# Editing a minibinder against Spx

The target was Spx, a transcriptional regulator from Bacillales. Its binding site spanned helices and adjoining loops, with a hydrophobic patch bordered by acidic side chains and exposed backbone.

Target sequence: MLKIYTSASCTSCRKAKQWLQNYQIPFMEIDVSKTRLSMDEVVQFFQFTENGVADIVSKHSKSFKELHLDMDELTTNTLFTMVANTPTLLKRPIMVDDQQMQVGYHEEEIRSFLPRAERMHVKG

Starting minibinder, 67 residues: MLTKSEREFIRFVRERVEFLELLIRAARAPGSGSELGRLAKYLTPELVERVARSMEKRRRKFLKEEQ

Co-folded model of the target and the binder:
């Protein structure tokens, strides 16, 4: 099941949801302002990152700035716990399933969530 | 005194090492109902390869900066 992590007043979140709805891709929406995340969810995100926490945490958010973090001294487990307890630290949207993750809305990249049949148009 | 680029590279590597350590510890506690034990499923050959590729890509970027 595809999950999309969103917040209110998020234009990219709206665009991503509209795209998923237009292609009739089922998804579960999770409002990061109204829930906490499990460690499983945080690890699920991190496993798909190319650049680590920087791919999924918004350094420009009010939540991040209020923490006054010393990134050189933080352990990964502490970072994961902080994200789980304060999901508003996350960039939005995050779309994830068992095989992939996309952060933000990107018209070309989001096509990877289409069923395999729609991506295989070559004879033989 | 390390440069900003050098500190960022080291932090990237540390994150990856600590992540793998977390998963290895999870794999050593199989069958527990704990949240840690449930993370064992993420330690797969595919994940290890992805981590290695990301570290190699970051290493090349860092070395290019020195040349």
């Amino acid at each position: 099941m595809l999950k999309i992590y969103t917040s209110a007043s998020c234009t990219s979140c709206r665009k991503a949801k509209q795209w998923l709805q237009n292609y009739q891709i089922p998804f579960m929406e999770i409002d990061v302002s109204k829930t906490r995340l499990s460690m499983d969810e945080v690890v699920q995100f991190f496993q798909f990152t190319e650049n680590g926490v920087a791919d999924i945490v918004s350094k420009h958010s009010k939540s991040f700035k209020e923490l006054h973090l010393d990134m050189d001294e933080l352990t990964t487990n502490t970072l994961f716990t902080m994200v789980a307890n304060t999901p508003t630290l996350l960039k939005r949207p995050i779309m994830v399933d068992d095989q992939q993750m996309q952060v933000g809305y990107h018209e070309e990249e989001i096509r990877s969530f289409l069923p395999r049949a729609e991506r295989m148009h070559v004879k033989g | 005194m390390l440069t900003k680029s050098e500190r960022e590279f080291i932090r990237f590597v540390r994150e990856r090492v600590e992540f793998l350590e977390l998963l290895i510890r999870a794999a050593r506690a199989p069958g527990s109902g704990s949240e840690l034990g449930r993370l064992a499923k993420y330690l797969t050959p595919e994940l290890v390869e992805r981590v290695a590729r990301s570290m190699e890509k970051r290493r090349r970027k860092f070395l290019k900066e020195e040349q």

All structures and changes in binding described here were computed predictions rather than experimental measurements. Each variant was made from, and compared with, the best design so far, called the parent.

## E15Q/R50H

E15Q/R50H ranked higher than the starting design and became the parent. On helix 1, Gln15 kept the glutamate's packing and backbone hydrogen bond with target Val53. On helix 3, Arg50 had bonded to the backbone of target Gln47 and rested against Phe48, whereas His50 bonded to the backbone of target Thr49. Binder Lys57 lost its salt bridge to target Glu50. A neutral amide may have suited this acidic site better than glutamate, but the two edits' contributions were not separated.

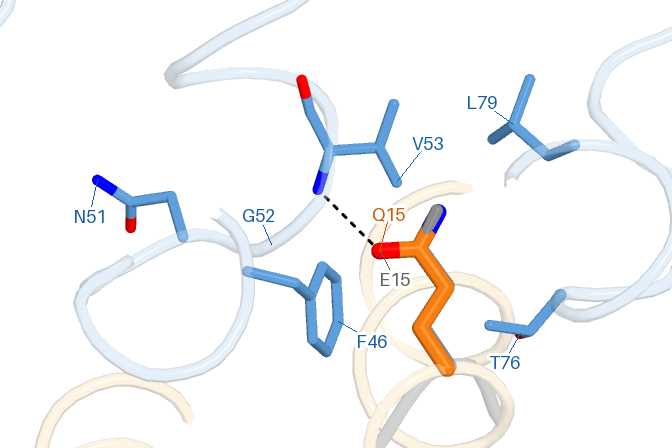
E15Q near target Phe46, Val53 and Leu79, with the old side chain gray, the new one orange and target residues blue. Throughout, dashed lines are the polar contacts of just the one model drawn; a bond that most other predictions lack is treated as absent in the text.

## R7Q/E35D

R7Q/E35D ranked lower and was dropped. Arg7 on helix 1 had formed a salt bridge with target Asp72, and Glu35 on helix 2 had leaned on target Met39. Neither replacement held a lasting contact, so the lost charge, the shorter reach or both could have been responsible.

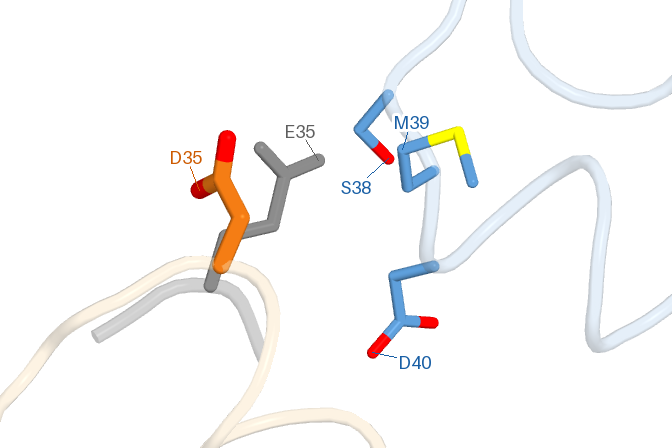
E35D beside target Ser38, Met39 and Asp40.

## R16Y

With R16Y the design ranked higher, and the edit was carried forward. Arg16 on helix 1 had hydrogen-bonded to target Thr49 and the backbone of Glu50. Tyr16 kept the Thr49 bonds, exchanged the Glu50 backbone for that of Gly52, and settled against target Phe46 and Gly52. The gain could have come from the ring's fit or simply from removing an arginine poorly suited to this spot.

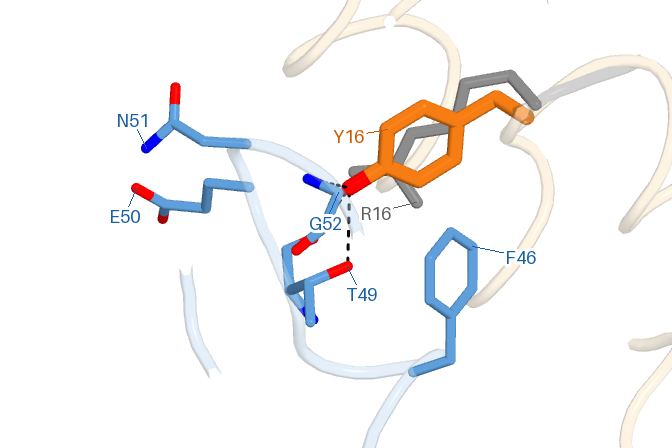
R16Y among target Phe46, Thr49, Glu50 and Gly52.

## S54A

S54A ranked about level with the parent and was not kept. Serine and alanine at this helix 3 position both lay against target Glu50, suggesting that the hydroxyl added little. New contacts from binder Arg14 to the target Leu74 backbone and from binder Lys57 to target Glu50 brought no clear benefit.

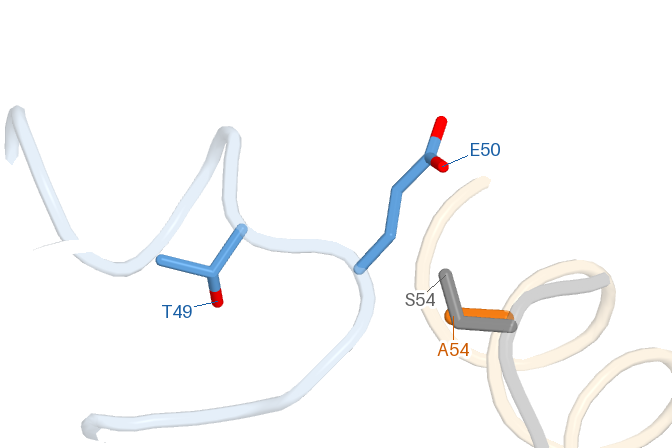
S54A next to target Thr49 and Glu50.

## E49A

E49A left the ranking essentially unchanged, and the parent stayed. Neither glutamate nor alanine at this helix 3 position engaged the target consistently, which probably explained the tolerance. Binder Arg14 again picked up a bond to the target Leu74 backbone.

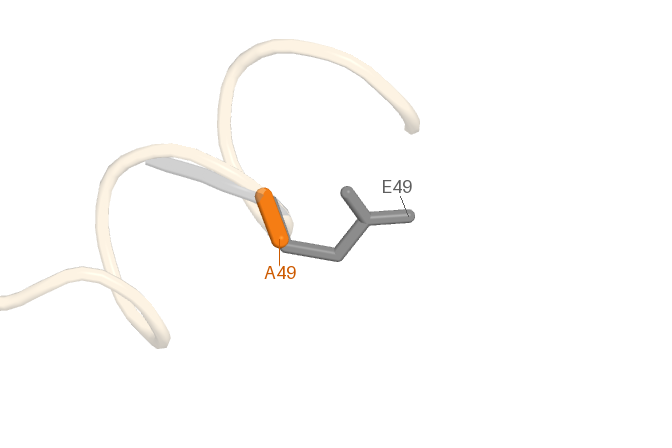
E49A, with no target residue close enough to be drawn.

## H50R/S54A

The H50R/S54A variant ranked lower and was set aside. In the parent, His50 bonded to the backbone of both target Gln47 and Thr49. Arginine kept only the Gln47 bond and added packing against target Phe48. Ala54 still touched target Glu50, and binder Lys57 regained its salt bridge there. Since S54A alone had been neutral, arginine seemed the likelier cause, at least in this combination.

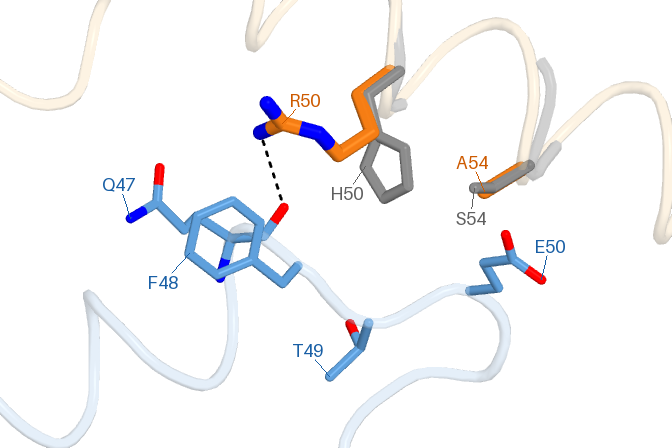
H50R and S54A along target Gln47, Phe48, Thr49 and Glu50.

## F19E/H50M

F19E/H50M ranked far lower and was discarded. No reliable binding arrangement emerged, leaving its contacts unknown. In the parent, Phe19 on helix 1 sat among target Val43, Phe46, Gln47 and Phe80. Burying a carboxylate in that largely hydrophobic patch would probably be costly, although Met50 also removed the histidine that had bonded to the target backbone.

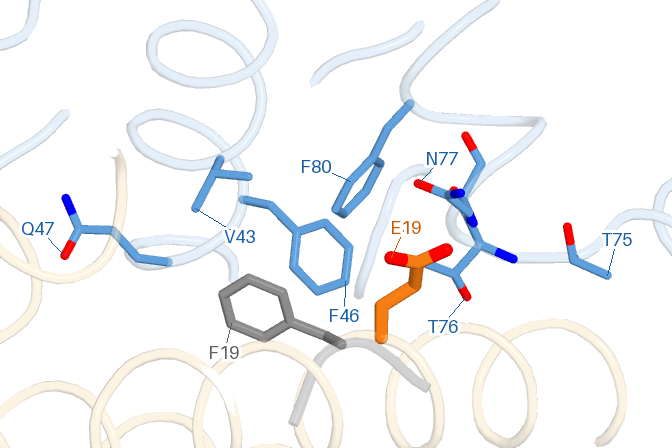
F19E laid onto the parent's pose, near target Val43, Phe46, Gln47 and Phe80.

## L47V/H50R

L47V/H50R ranked about the same as the parent, which was retained. On helix 3, the smaller Val47 preserved leucine's packing against target Gln47. Arg50 again lost the target Thr49 bond and lay against Phe48, but this time bonded to the side chain of target Gln47 as well as its backbone. That bond may have compensated; any advantage of histidine over arginine appeared to depend on context.

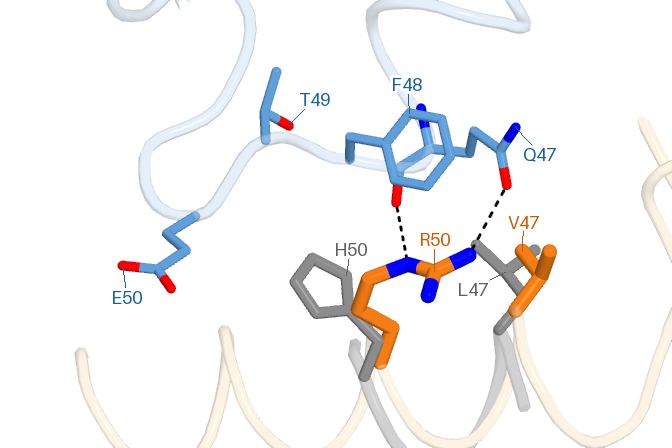
L47V and H50R beside target Gln47, Phe48 and Thr49.

## Y42R

The single edit Y42R ranked far lower and was rejected. Tyr42 on helix 2 had stretched across target Asp40, Val43, Gln44 and Gln47, hydrogen-bonding to the side chain and backbone of Asp40. Arginine made a salt bridge with Asp40, touched Gln44 and bonded to Gln47, but lost Val43.

Binder Lys41 also lost its bridge to target Asp40, and binder Ser54 its contact with target Glu50. New packing by binder Gln15 on target Phe46 and binder Arg38 on target Asp40 did not make up the difference. A complementary charge was apparently a poor substitute for the ring's broad fit.

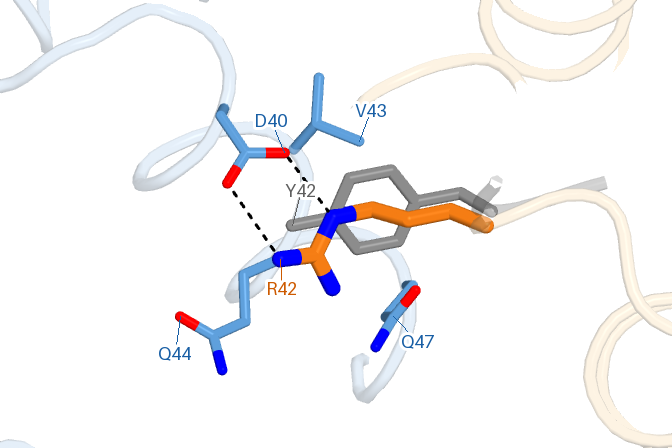
Y42R against target Asp40, Val43, Gln44 and Gln47.

## Y16Q

Y16Q ranked on a par with the parent, so Tyr16 stayed. Glutamine only grazed target Phe46 and Gly52 and lacked tyrosine's hydrogen bonds. Meanwhile, binder Lys57 bridged to target Glu50 and binder Arg58 bonded to target Asn51. These contacts may have offset the loss, or the earlier gain at position 16 may have come mostly from removing arginine.

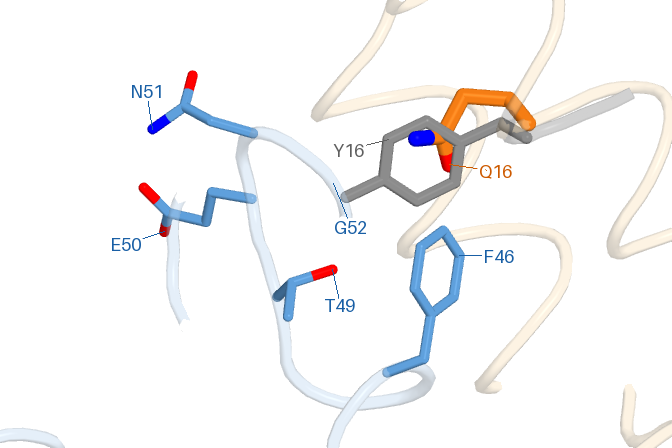
Y16Q near target Phe46, Thr49, Asn51 and Gly52.

## E18K/R58L

E18K/R58L ranked much lower and was not pursued. The variant could not be placed on the target with confidence. Glu18 on helix 1 had nestled against target Thr76, bonding to its side chain and backbone, while Arg58 on helix 3 had only brushed target Asn51. Lysine cannot accept hydrogen bonds as a carboxylate does, making E18K the more plausible cause, though it was not tested alone.

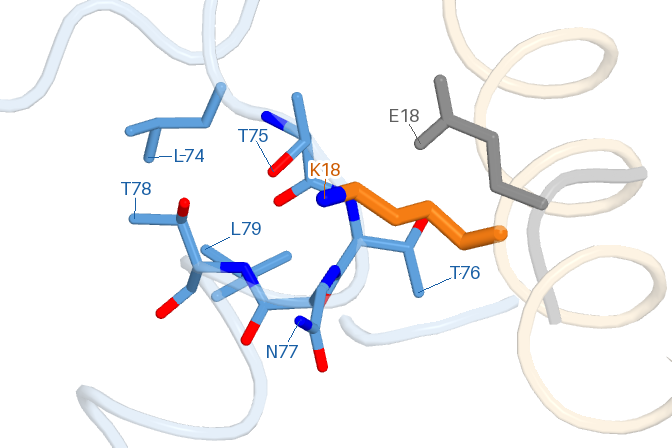
E18K laid onto the parent's pose, near target Thr75, Thr76 and Asn77.

## H50Y

On its own, H50Y ranked far lower, and histidine was retained. The prediction gave no dependable complex. Tyrosine's longer, rigid side chain may not have fitted where histidine met the target Gln47 and Thr49 backbone, a space to which flexible arginine could adapt.

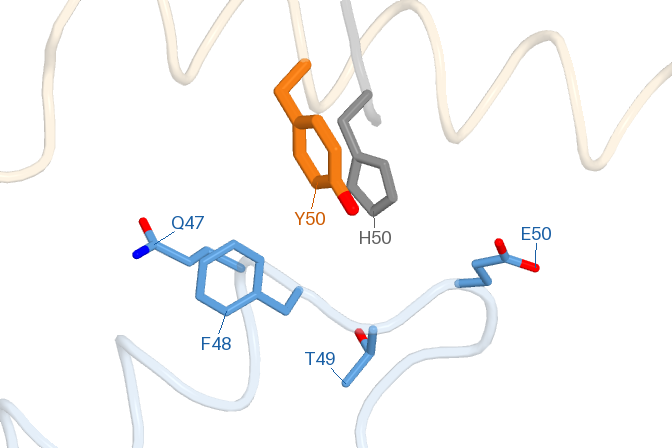
H50Y beside target Gln47, Phe48, Thr49 and Glu50.

## R14L/F19L

R14L/F19L ranked far below the parent and was dropped. Its placement on the target was uncertain. On helix 1, Leu14 could not supply arginine's hydrogen bond to the target Asp72 backbone, and Leu19 offered less surface than phenylalanine to target Phe46 and Phe80. Hydrophobicity alone may have been insufficient at position 19, but either edit could have caused the fall.

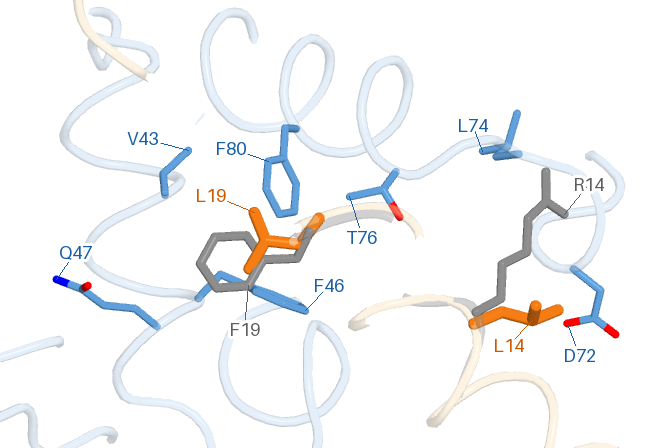
R14L and F19L with target Val43, Phe46, Asp72 and Phe80.

## E18I/K41M

Combining edits on helices 1 and 2, E18I/K41M ranked much lower and was discarded. No trustworthy interface was obtained. The nonpolar replacements could reproduce neither Glu18's hydrogen bonds to target Thr76 nor Lys41's salt bridge to target Asp40. The result fitted an important role for Glu18 without isolating it.

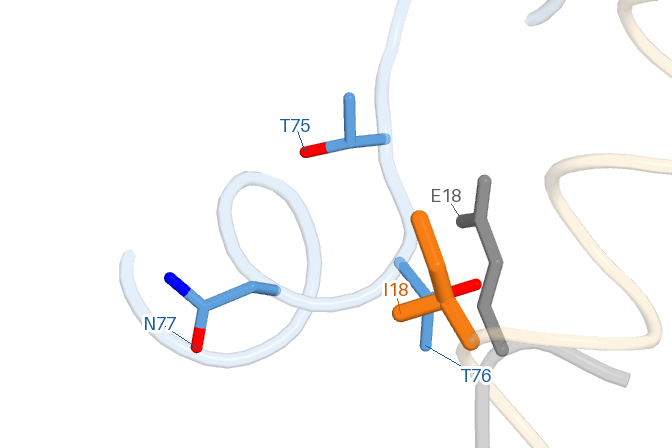
E18I next to target Thr75, Thr76 and Asn77.

## R11Y/L23E

R11Y/L23E ranked far lower, leaving the parent in place. Its binding geometry was unresolved. On helix 1, Arg11 had lain along target Met71 and paired with Asp72, while Leu23 had made only glancing contact with target Val43. Losing the salt bridge may have mattered, as may placing a charge beside the hydrophobic patch or disturbing the binder's own packing.

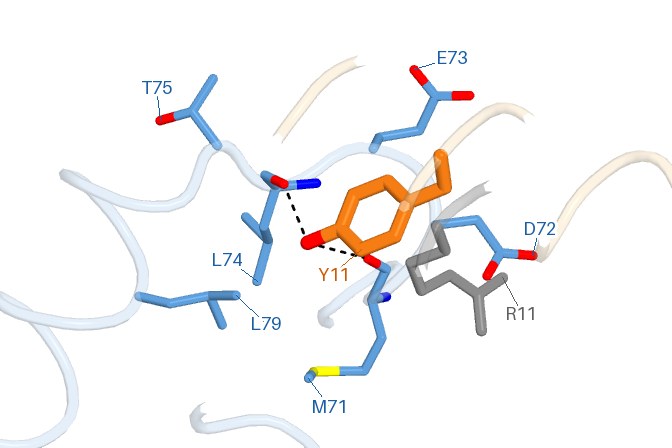
R11Y near target Met71, Asp72 and Leu74.

## S34G/L47D

The S34G/L47D pair ranked far lower and was not kept. It yielded no convincing bound structure. Ser34, in a binder loop, had had no persistent target contact, whereas Leu47 had rested on target Gln47. Valine's earlier tolerance suggested that binder position 47 preferred a nonpolar side chain to a charged one, although glycine could also have loosened the loop.

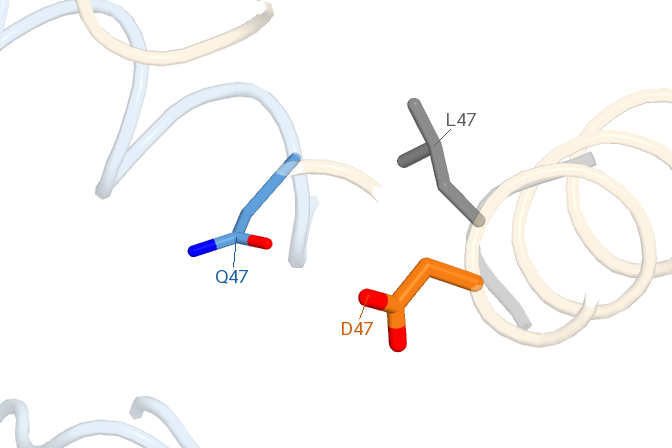
L47D laid onto the parent's pose, beside target Gln47.

## E15Q/R16Y/R50H

The best design overall carried E15Q/R16Y/R50H. It ranked far higher than the start, and its interface was predicted with confidence.

Final sequence: MLTKSEREFIRFVRQYVEFLELLIRAARAPGSGSELGRLAKYLTPELVEHVARSMEKRRRKFLKEEQ

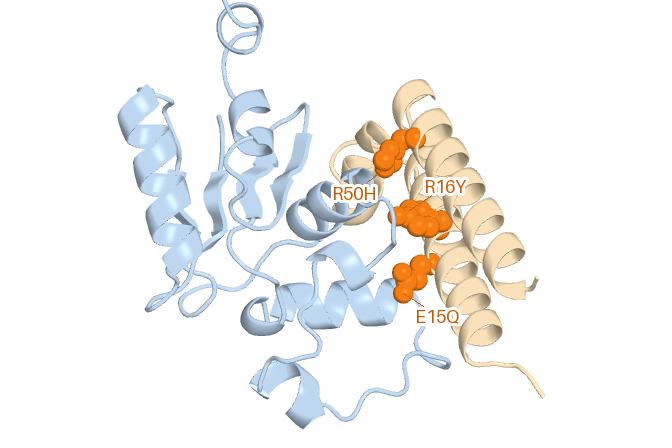
The whole final complex, with the target pale blue, the binder pale orange and side chains that differ from the start as orange spheres.

## What Spx wanted from a binder

The predictions favored aromatic packing at the center of the site: binder Phe19 against target Val43, Phe46 and Phe80, and binder Tyr42 along the target helix from Asp40 to Gln47. Around these, they favored a hydrogen-bond acceptor at binder position 18 for target Thr76, a nonpolar residue at 47, and positive side chains at 7, 11 and 14 facing target Asp72 and at 41 facing target Asp40. Of these preferences, only Tyr42 was tested by a single edit; the rest were inferred from paired edits and contacts.

Along the target backbone from Gln47 to Val53, the predictions favored neutral, polar binder residues: glutamine at 15, tyrosine or glutamine at 16, and histidine at 50, though the separate benefits at 15 and 50 remained uncertain. Binder positions 49 and 54 tolerated alanine. The predictions disfavored arginine at 42, tyrosine at 50, and variants that put acids in place of the hydrophobic residues at 19, 23 or 47. An added salt bridge was not in itself a sign of better predicted binding.